Nanobody design against a DUF559 domain-containing protein

Target sequence: MVKSRVHRRKPFALNKPKRQTRKINKSSAFWQKLARTEPNNAEMTLYGIMCYLDLPYKYTGSGQFILMGCAPDFVHREKRKVVEMYGERWHDPSEEEARIKLFSMSDYQTLIVWQKELKPDNRKKLYKKLQEFELLV

Starting nanobody, numbered sequentially along the chain: QVQLQESGGGLVQPGGSLRLSCAASGSISSIDVVGWYRQAPGKQREPVAISKTEDRLWYAEPVKGRFTISRDNAQNKVYLQMNSLKPEDTAVYYCWLFDPEDLENSWGQGTQVTVSS

Folding the sequences together gives this model.
Amino acid sequence: MVKSRVHRRKPFALNKPKRQTRKINKSSAFWQKLARTEPNNAEMTLYGIMCYLDLPYKYTGSGQFILMGCAPDFVHREKRKVVEMYGERWHDPSEEEARIKLFSMSDYQTLIVWQKELKPDNRKKLYKKLQEFELLV
Amino acid sequence: QVQLQESGGGLVQPGGSLRLSCAASGSISSIDVVGWYRQAPGKQREPVAISKTEDRLWYAEPVKGRFTISRDNAQNKVYLQMNSLKPEDTAVYYCWLFDPEDLENSWGQGTQVTVSS
């Protein structure tokens, strides 16, 4: 199931946009439910880190911002940059390159942060990764 | 680990003021990020005001100039002064604290603010 995610998702899907379809589900019920979905703990942790580092992102994972048919988790308020919070249970590592290429078609730079990177022992590496992404032209 | 408890919500007329308080059960470190979020019925919880330090403050555009966040780390308190309240400010308001060393969020239970004639 999880290993074959080309165009599918799992029951989780309520917290994340569909990955593998270029068409957004326009059903009113679907969008109403997504709009009421709260950021999960990993997403809030990443948001807290961004606030701490003075990185001006806003949370858009509930469809407040649509890019190439997807709802990125975070969009930069000033630059064409997005950050995606990926959990290993919901995403295959092979999806990272495809997502970066997809968003680059609209001149967006994309950073993928994996849930395993949110360990306190790795915080210096993660902070550096985010700060370097901010400086990328 | 830190437990947060909000107080100061209530019913107020348009144009009125309220002061929300948030008591933390443990120490608020100088590096902790603190803030206030709100959630109106049928809407997603959204950030309202954030304090990285006493002097580094962020406000959402709808509240800029009307709301003021402050923190008292010595007393483990966070405050939100809300002036010139409008019906669209009606929401449950939540205190939030982020520990950047342990990468942990803490949330209060929320306090209802209702702005209505």

All structures and binding outcomes here were predicted by a model, and none was measured experimentally.

1. F98W/P100F/L103F, all in CDR3, ranked far worse than the starting design. Binder F98 had rested on the target helix at T45, G48 and I49. P100 had lain against target Y52, with a backbone hydrogen bond to Y127, and L103 had nestled among target I49, L118, P120, R123 and Y127. The variant could not be placed reliably, perhaps because three larger rings overfilled a close fit.

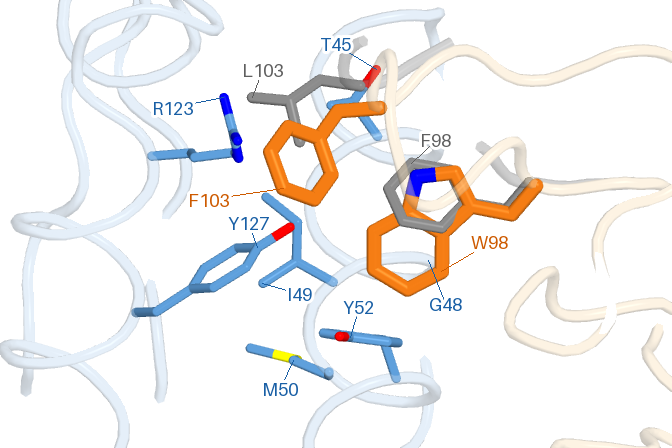
L103F and F98W overlaid on the earlier pose near target T45, G48, I49 and Y127, with old side chains gray, new ones orange and target residues blue. In every panel, a dashed line is a polar contact in that particular model; the description keeps to bonds found in a majority of the models.

2. With V33D/K52Y/P100F, predicted affinity fell steeply, and no dependable pose emerged. All three original residues had touched target Y52: V33 from CDR1, K52 from CDR2 and P100 from CDR3. Binder K52 had also hydrogen-bonded to that tyrosine's backbone and formed a salt bridge with target D54. Removing this charge pair while putting an acid at a nonpolar contact may have been costly.

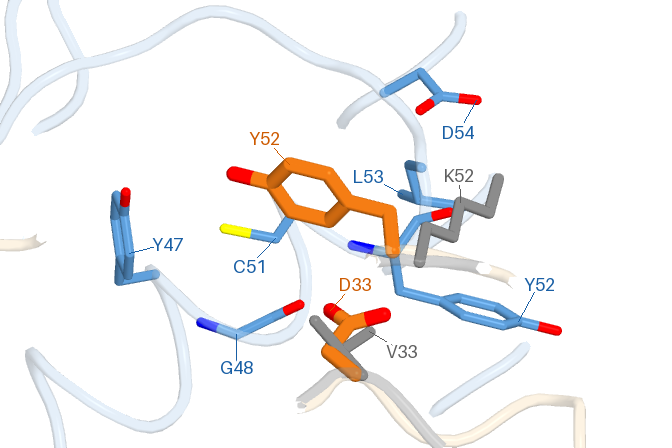
K52Y and V33D overlaid on the earlier pose near target C51, Y52 and D54.

3. I31G/K52Y/P100N was much less likely to bind, by the model, which found no convincing placement. Binder I31 in CDR1 had only grazed target Y52, so losing the lysine's salt bridge or the proline's rigid ring seemed the likelier cause.

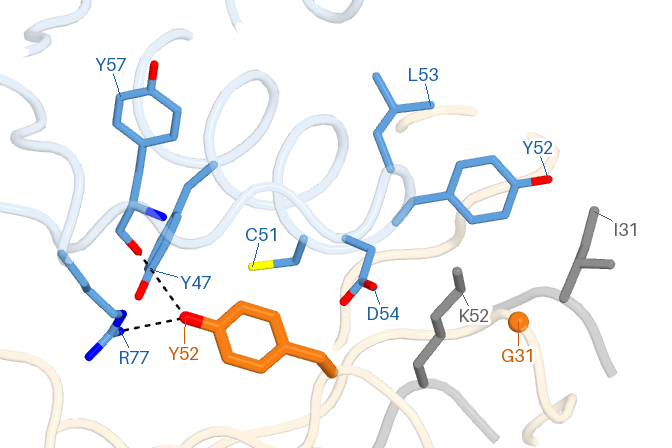
K52Y and I31G near target Y52, L53 and D54.

4. I50Q/R56S in CDR2 ranked better and became the working design. Binder Q50 kept the isoleucine's contact with target Y47 and added a hydrogen bond, which suits a tyrosine's mix of ring and hydroxyl. S56 replaced the arginine's salt bridge to target D54 with a hydrogen bond, so a second positive charge there appeared dispensable. Binder V33 also reached target C51, and L103 reached K119.

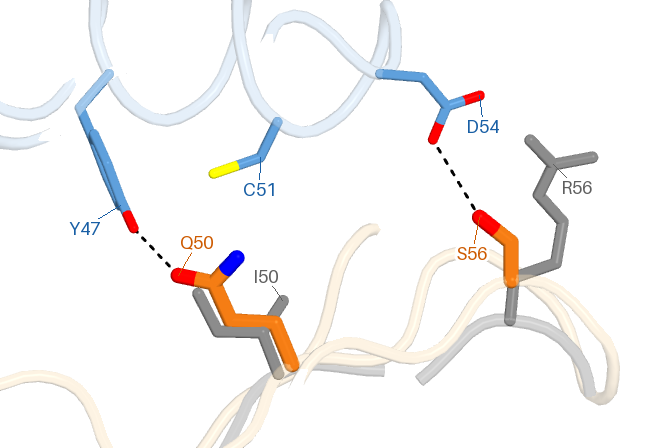
I50Q and R56S with target Y47, C51 and D54.

5. W58R/N105Q left predicted affinity about level and was not kept. In CDR2, W58 had leaned on target R77, whereas R58 brought a like charge near it. In CDR3, Q105 kept the asparagine's contacts with target N41 and M44, gaining a hydrogen bond to the N41 backbone but losing one to T45. Binder W96 also lost touch with target Y47.

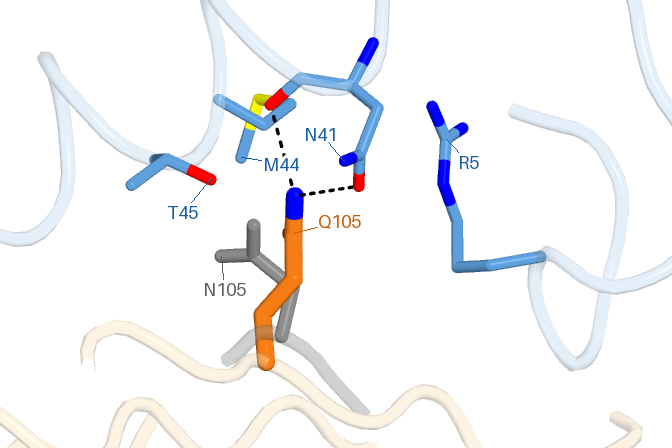
N105Q with target N41, M44 and T45.

6. E101D/N105Q ranked worse than the working design. Binder E101 in CDR3 had only brushed target P120 and R123, while the shorter D101 formed a salt bridge with R123. Q105 hydrogen-bonded to target T45 and to N41, including its backbone. These apparently favorable contacts did not explain the decline.

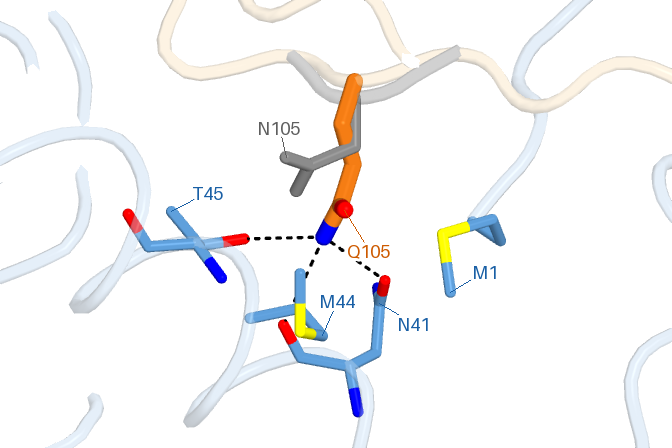
N105Q near target N41, M44 and T45, with the old binder overlaid on the new pose.

7. Predicted affinity fell sharply with K52I/W96L, and the nanobody bound differently in the model. Binder I52 still touched target Y52, but could supply neither the lysine's hydrogen bond nor its salt bridge to D54. In CDR3, W96 had covered target M44, Y47 and G48, whereas the smaller leucine met only N41. Either loss could have unseated the binder.

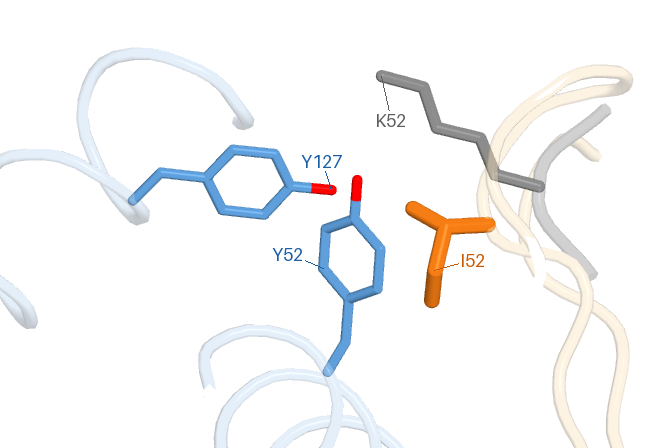
K52I near target Y52 and Y127, with the old binder overlaid on the new pose.

8. V33R/E101D ranked far worse and yielded no trustworthy pose. Binder V33 had fitted against target C51 and Y52, a site probably ill suited to a long, charged arginine. E101 had been peripheral, and D101 had allowed a pose in trial 6, making V33R the stronger suspect.

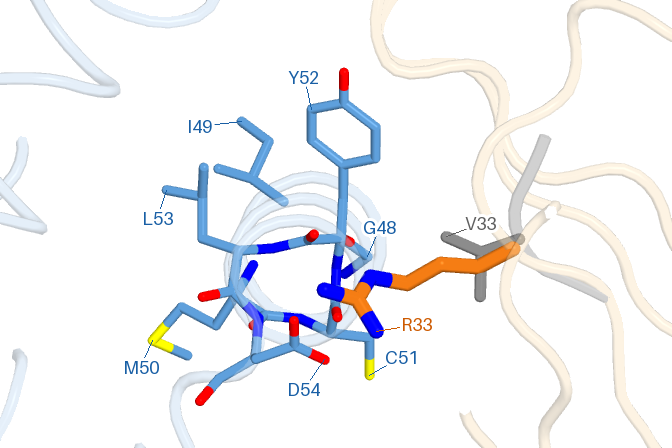
V33R overlaid on the earlier pose near target C51 and Y52.

9. W58R/E101D/N105Q was about as likely to bind as the working design, by the model, and was set aside. Binder R58 again sat near the like-charged target R77, D101 paired with R123, and Q105 bonded to N41 and T45. Binder Q50 moved from target Y47 to C51, and W96 also left Y47. Adding W58R thus seemed to offset the decline of trial 6, for no reason evident in its contacts.

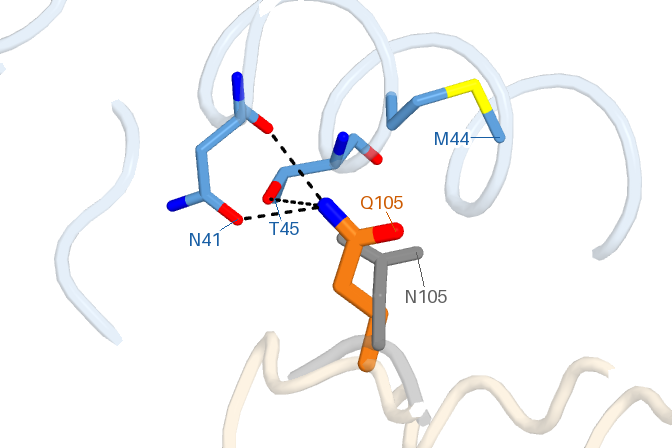
N105Q beside target N41, M44 and T45.

10. T53N/N105H raised predicted affinity, and both swaps entered the working design. Binder position 53 in CDR2 made no lasting target contact with either residue. H105 lost the asparagine's hydrogen bond to target T45 but laid its ring against M44 and T45, bonding to N41 and its backbone. That closer cover of the helix may have helped, although T53N could have acted indirectly. Binder V33 stopped packing against target C51, as did Q50 against Y47.

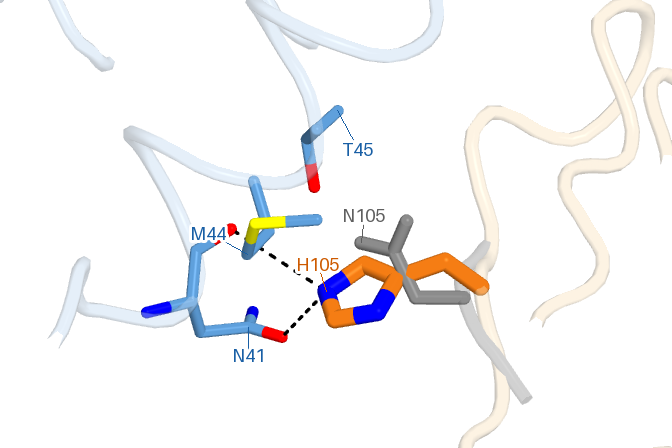
N105H with target N41, M44 and T45.

11. I31G/H105Q ranked below the new working design. Binder position 31 still only skimmed target Y52. Q105 preserved the histidine's bonds to target N41 and its contact with M44, but no longer lay against T45. That loss, or a looser CDR1 containing glycine, may have outweighed a new salt bridge from framework R45 to target E38.

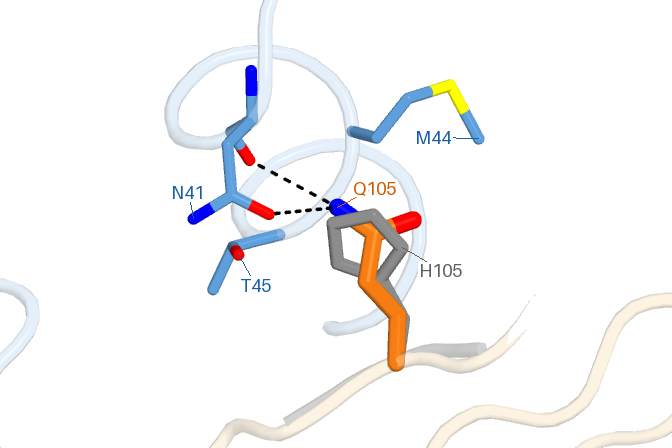
H105Q with target N41, M44 and T45.

12. W58R/E101D produced little change in predicted affinity, so the working design stood. Binder W58 had by now only grazed target R77, and R58 instead formed a salt bridge with D54. D101 again paired with target R123, and binder Q50 gained contact with C51. The new charge pairs brought no net benefit, possibly because water competes well for such partners.

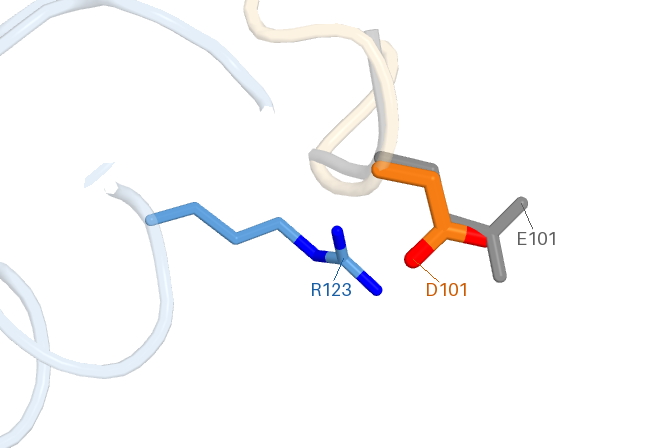
E101D with target R123.

13. By the model, K52Y/F98N/E101F was far less likely to bind, and its placement was unreliable. The swaps removed binder K52's salt bridge to target D54 and replaced the F98 ring over T45, G48 and I49 with a small polar group. Both seemed more consequential than losing E101's glancing contacts.

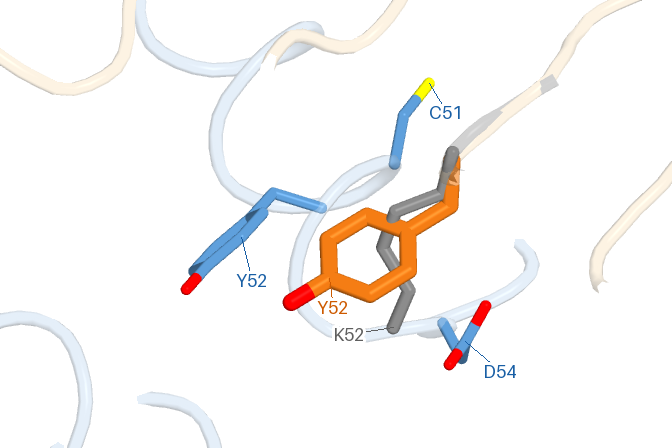
K52Y overlaid on the earlier pose near target C51, Y52 and D54.

14. P100Y/D102E/L103M in CDR3 ranked far worse, with a shifted pose. Binder Y100 still touched target Y52 but lacked the backbone bond to Y127, and E102 lost the aspartate's faint contact with P120. M103 only brushed target T45, I49, R123 and Y127, where the branched leucine had been well enclosed. Binder F98 also came off target T45, suggesting that the loop as a whole sat less snugly.

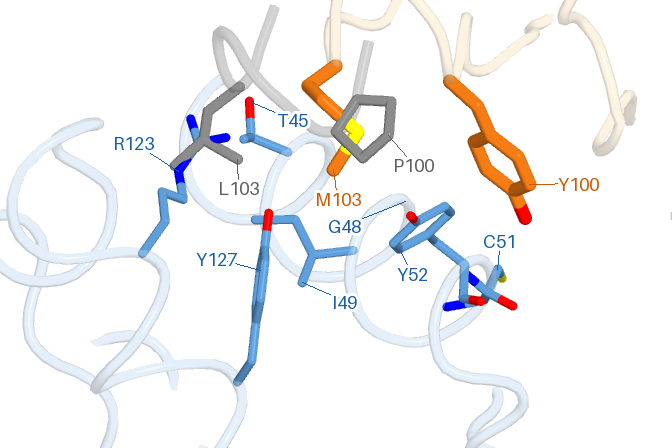
L103M and P100Y near target I49, Y52, R123 and Y127.

15. Predicted affinity rose with Q50I/W58R/H105Q, which became the working design. The restored binder I50 traded a hydrogen bond to target Y47 for nonpolar contact with Y47 and C51. R58, replacing a tryptophan that scarcely reached R77, lay against target C51 and hydrogen-bonded to the backbones of M50, L55 and Y57, as arginine's several donors allow. Q105 kept the histidine's contacts and added a bond to target T45. In the framework, Y37 met target M44 and P47 met Y47 and Y59, while Q44 lost its bonds to the target backbone at A35 and T37. Binder W96 left target M44. Since R58 and Q105 had appeared earlier without a gain, the benefit probably depended on the combination.

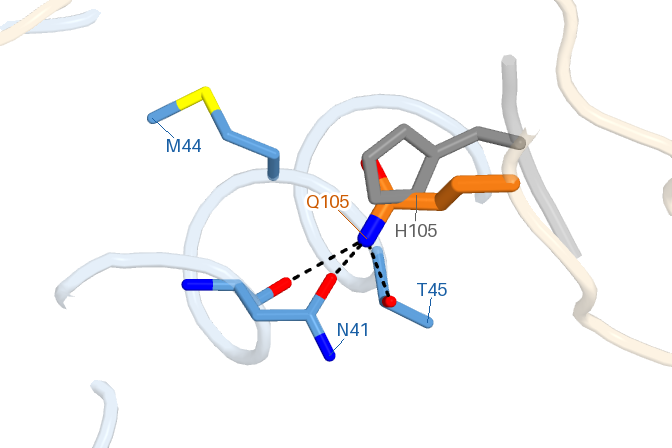
H105Q beside target N41, M44 and T45.

16. F98T/D102L ranked much worse, leaving no credible pose. Binder D102 had been at the fringe, near target P120, but F98 had covered T45, G48 and I49. Glycine leaves room on a helix for a flat ring, which threonine was probably too small to fill.

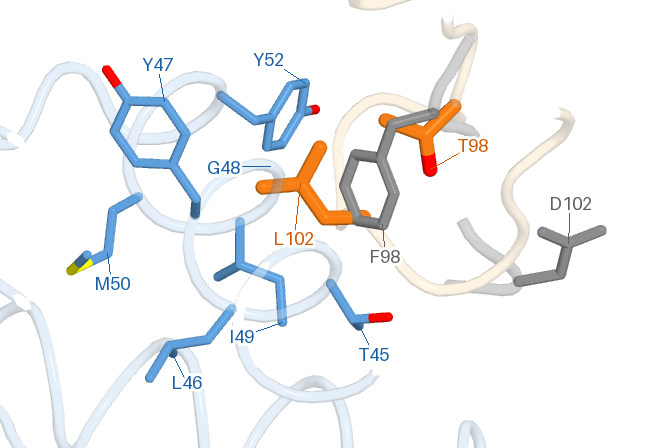
F98T and D102L overlaid on the earlier pose near target T45, G48 and I49.

17. V33Q/P100Q caused a large fall in predicted affinity, and the model could not settle on a pose. Both original binder residues had pressed compact, nonpolar side chains against target Y52, and P100 had held a backbone bond to Y127. Flexible, polar glutamines probably reproduced neither that fit nor the loop's shape.

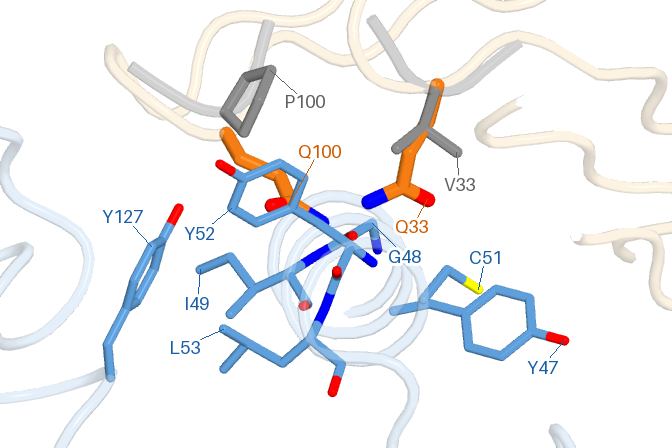
P100Q and V33Q overlaid on the earlier pose near target Y52 and Y127.

The best design overall came from trial 15. It carried T53N/R56S/W58R/N105Q, ranked far better than the start and had a confidently predicted interface.

Final sequence: QVQLQESGGGLVQPGGSLRLSCAASGSISSIDVVGWYRQAPGKQREPVAISKNEDSLRYAEPVKGRFTISRDNAQNKVYLQMNSLKPEDTAVYYCWLFDPEDLEQSWGQGTQVTVSS

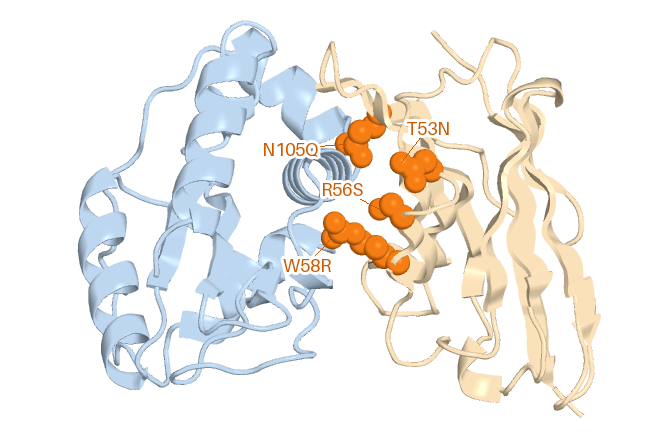
The whole final complex, with the target pale blue, the binder pale orange and side chains that differ from the start as orange spheres.

The predictions favor a binder that covers the target helix from N41 to Y52 with well-fitted, mostly nonpolar side chains. That means aromatic F98 and W96 over target G48, compact V33 and P100 against target Y52, and branched L103 between target I49 and the L118 to Y127 region. Binder K52 supplies a positive charge for target D54 and a hydrogen bond to the target Y52 backbone. Every variant altering one of these binder positions ranked far worse, although always through several swaps at once.

Around that core, the predictions favor a residue at binder position 105 that bonds to target N41 while lying against M44 and T45, as histidine or glutamine could. Serine sufficed at 56, and arginine at 58 did best alongside I50, where it reached the target backbone. They argue against charged or polar replacements at 33, larger or smaller side chains in the CDR3 core, and removing the charge at 52. Added salt bridges, such as binder D101 to target R123, were no assurance of higher predicted affinity.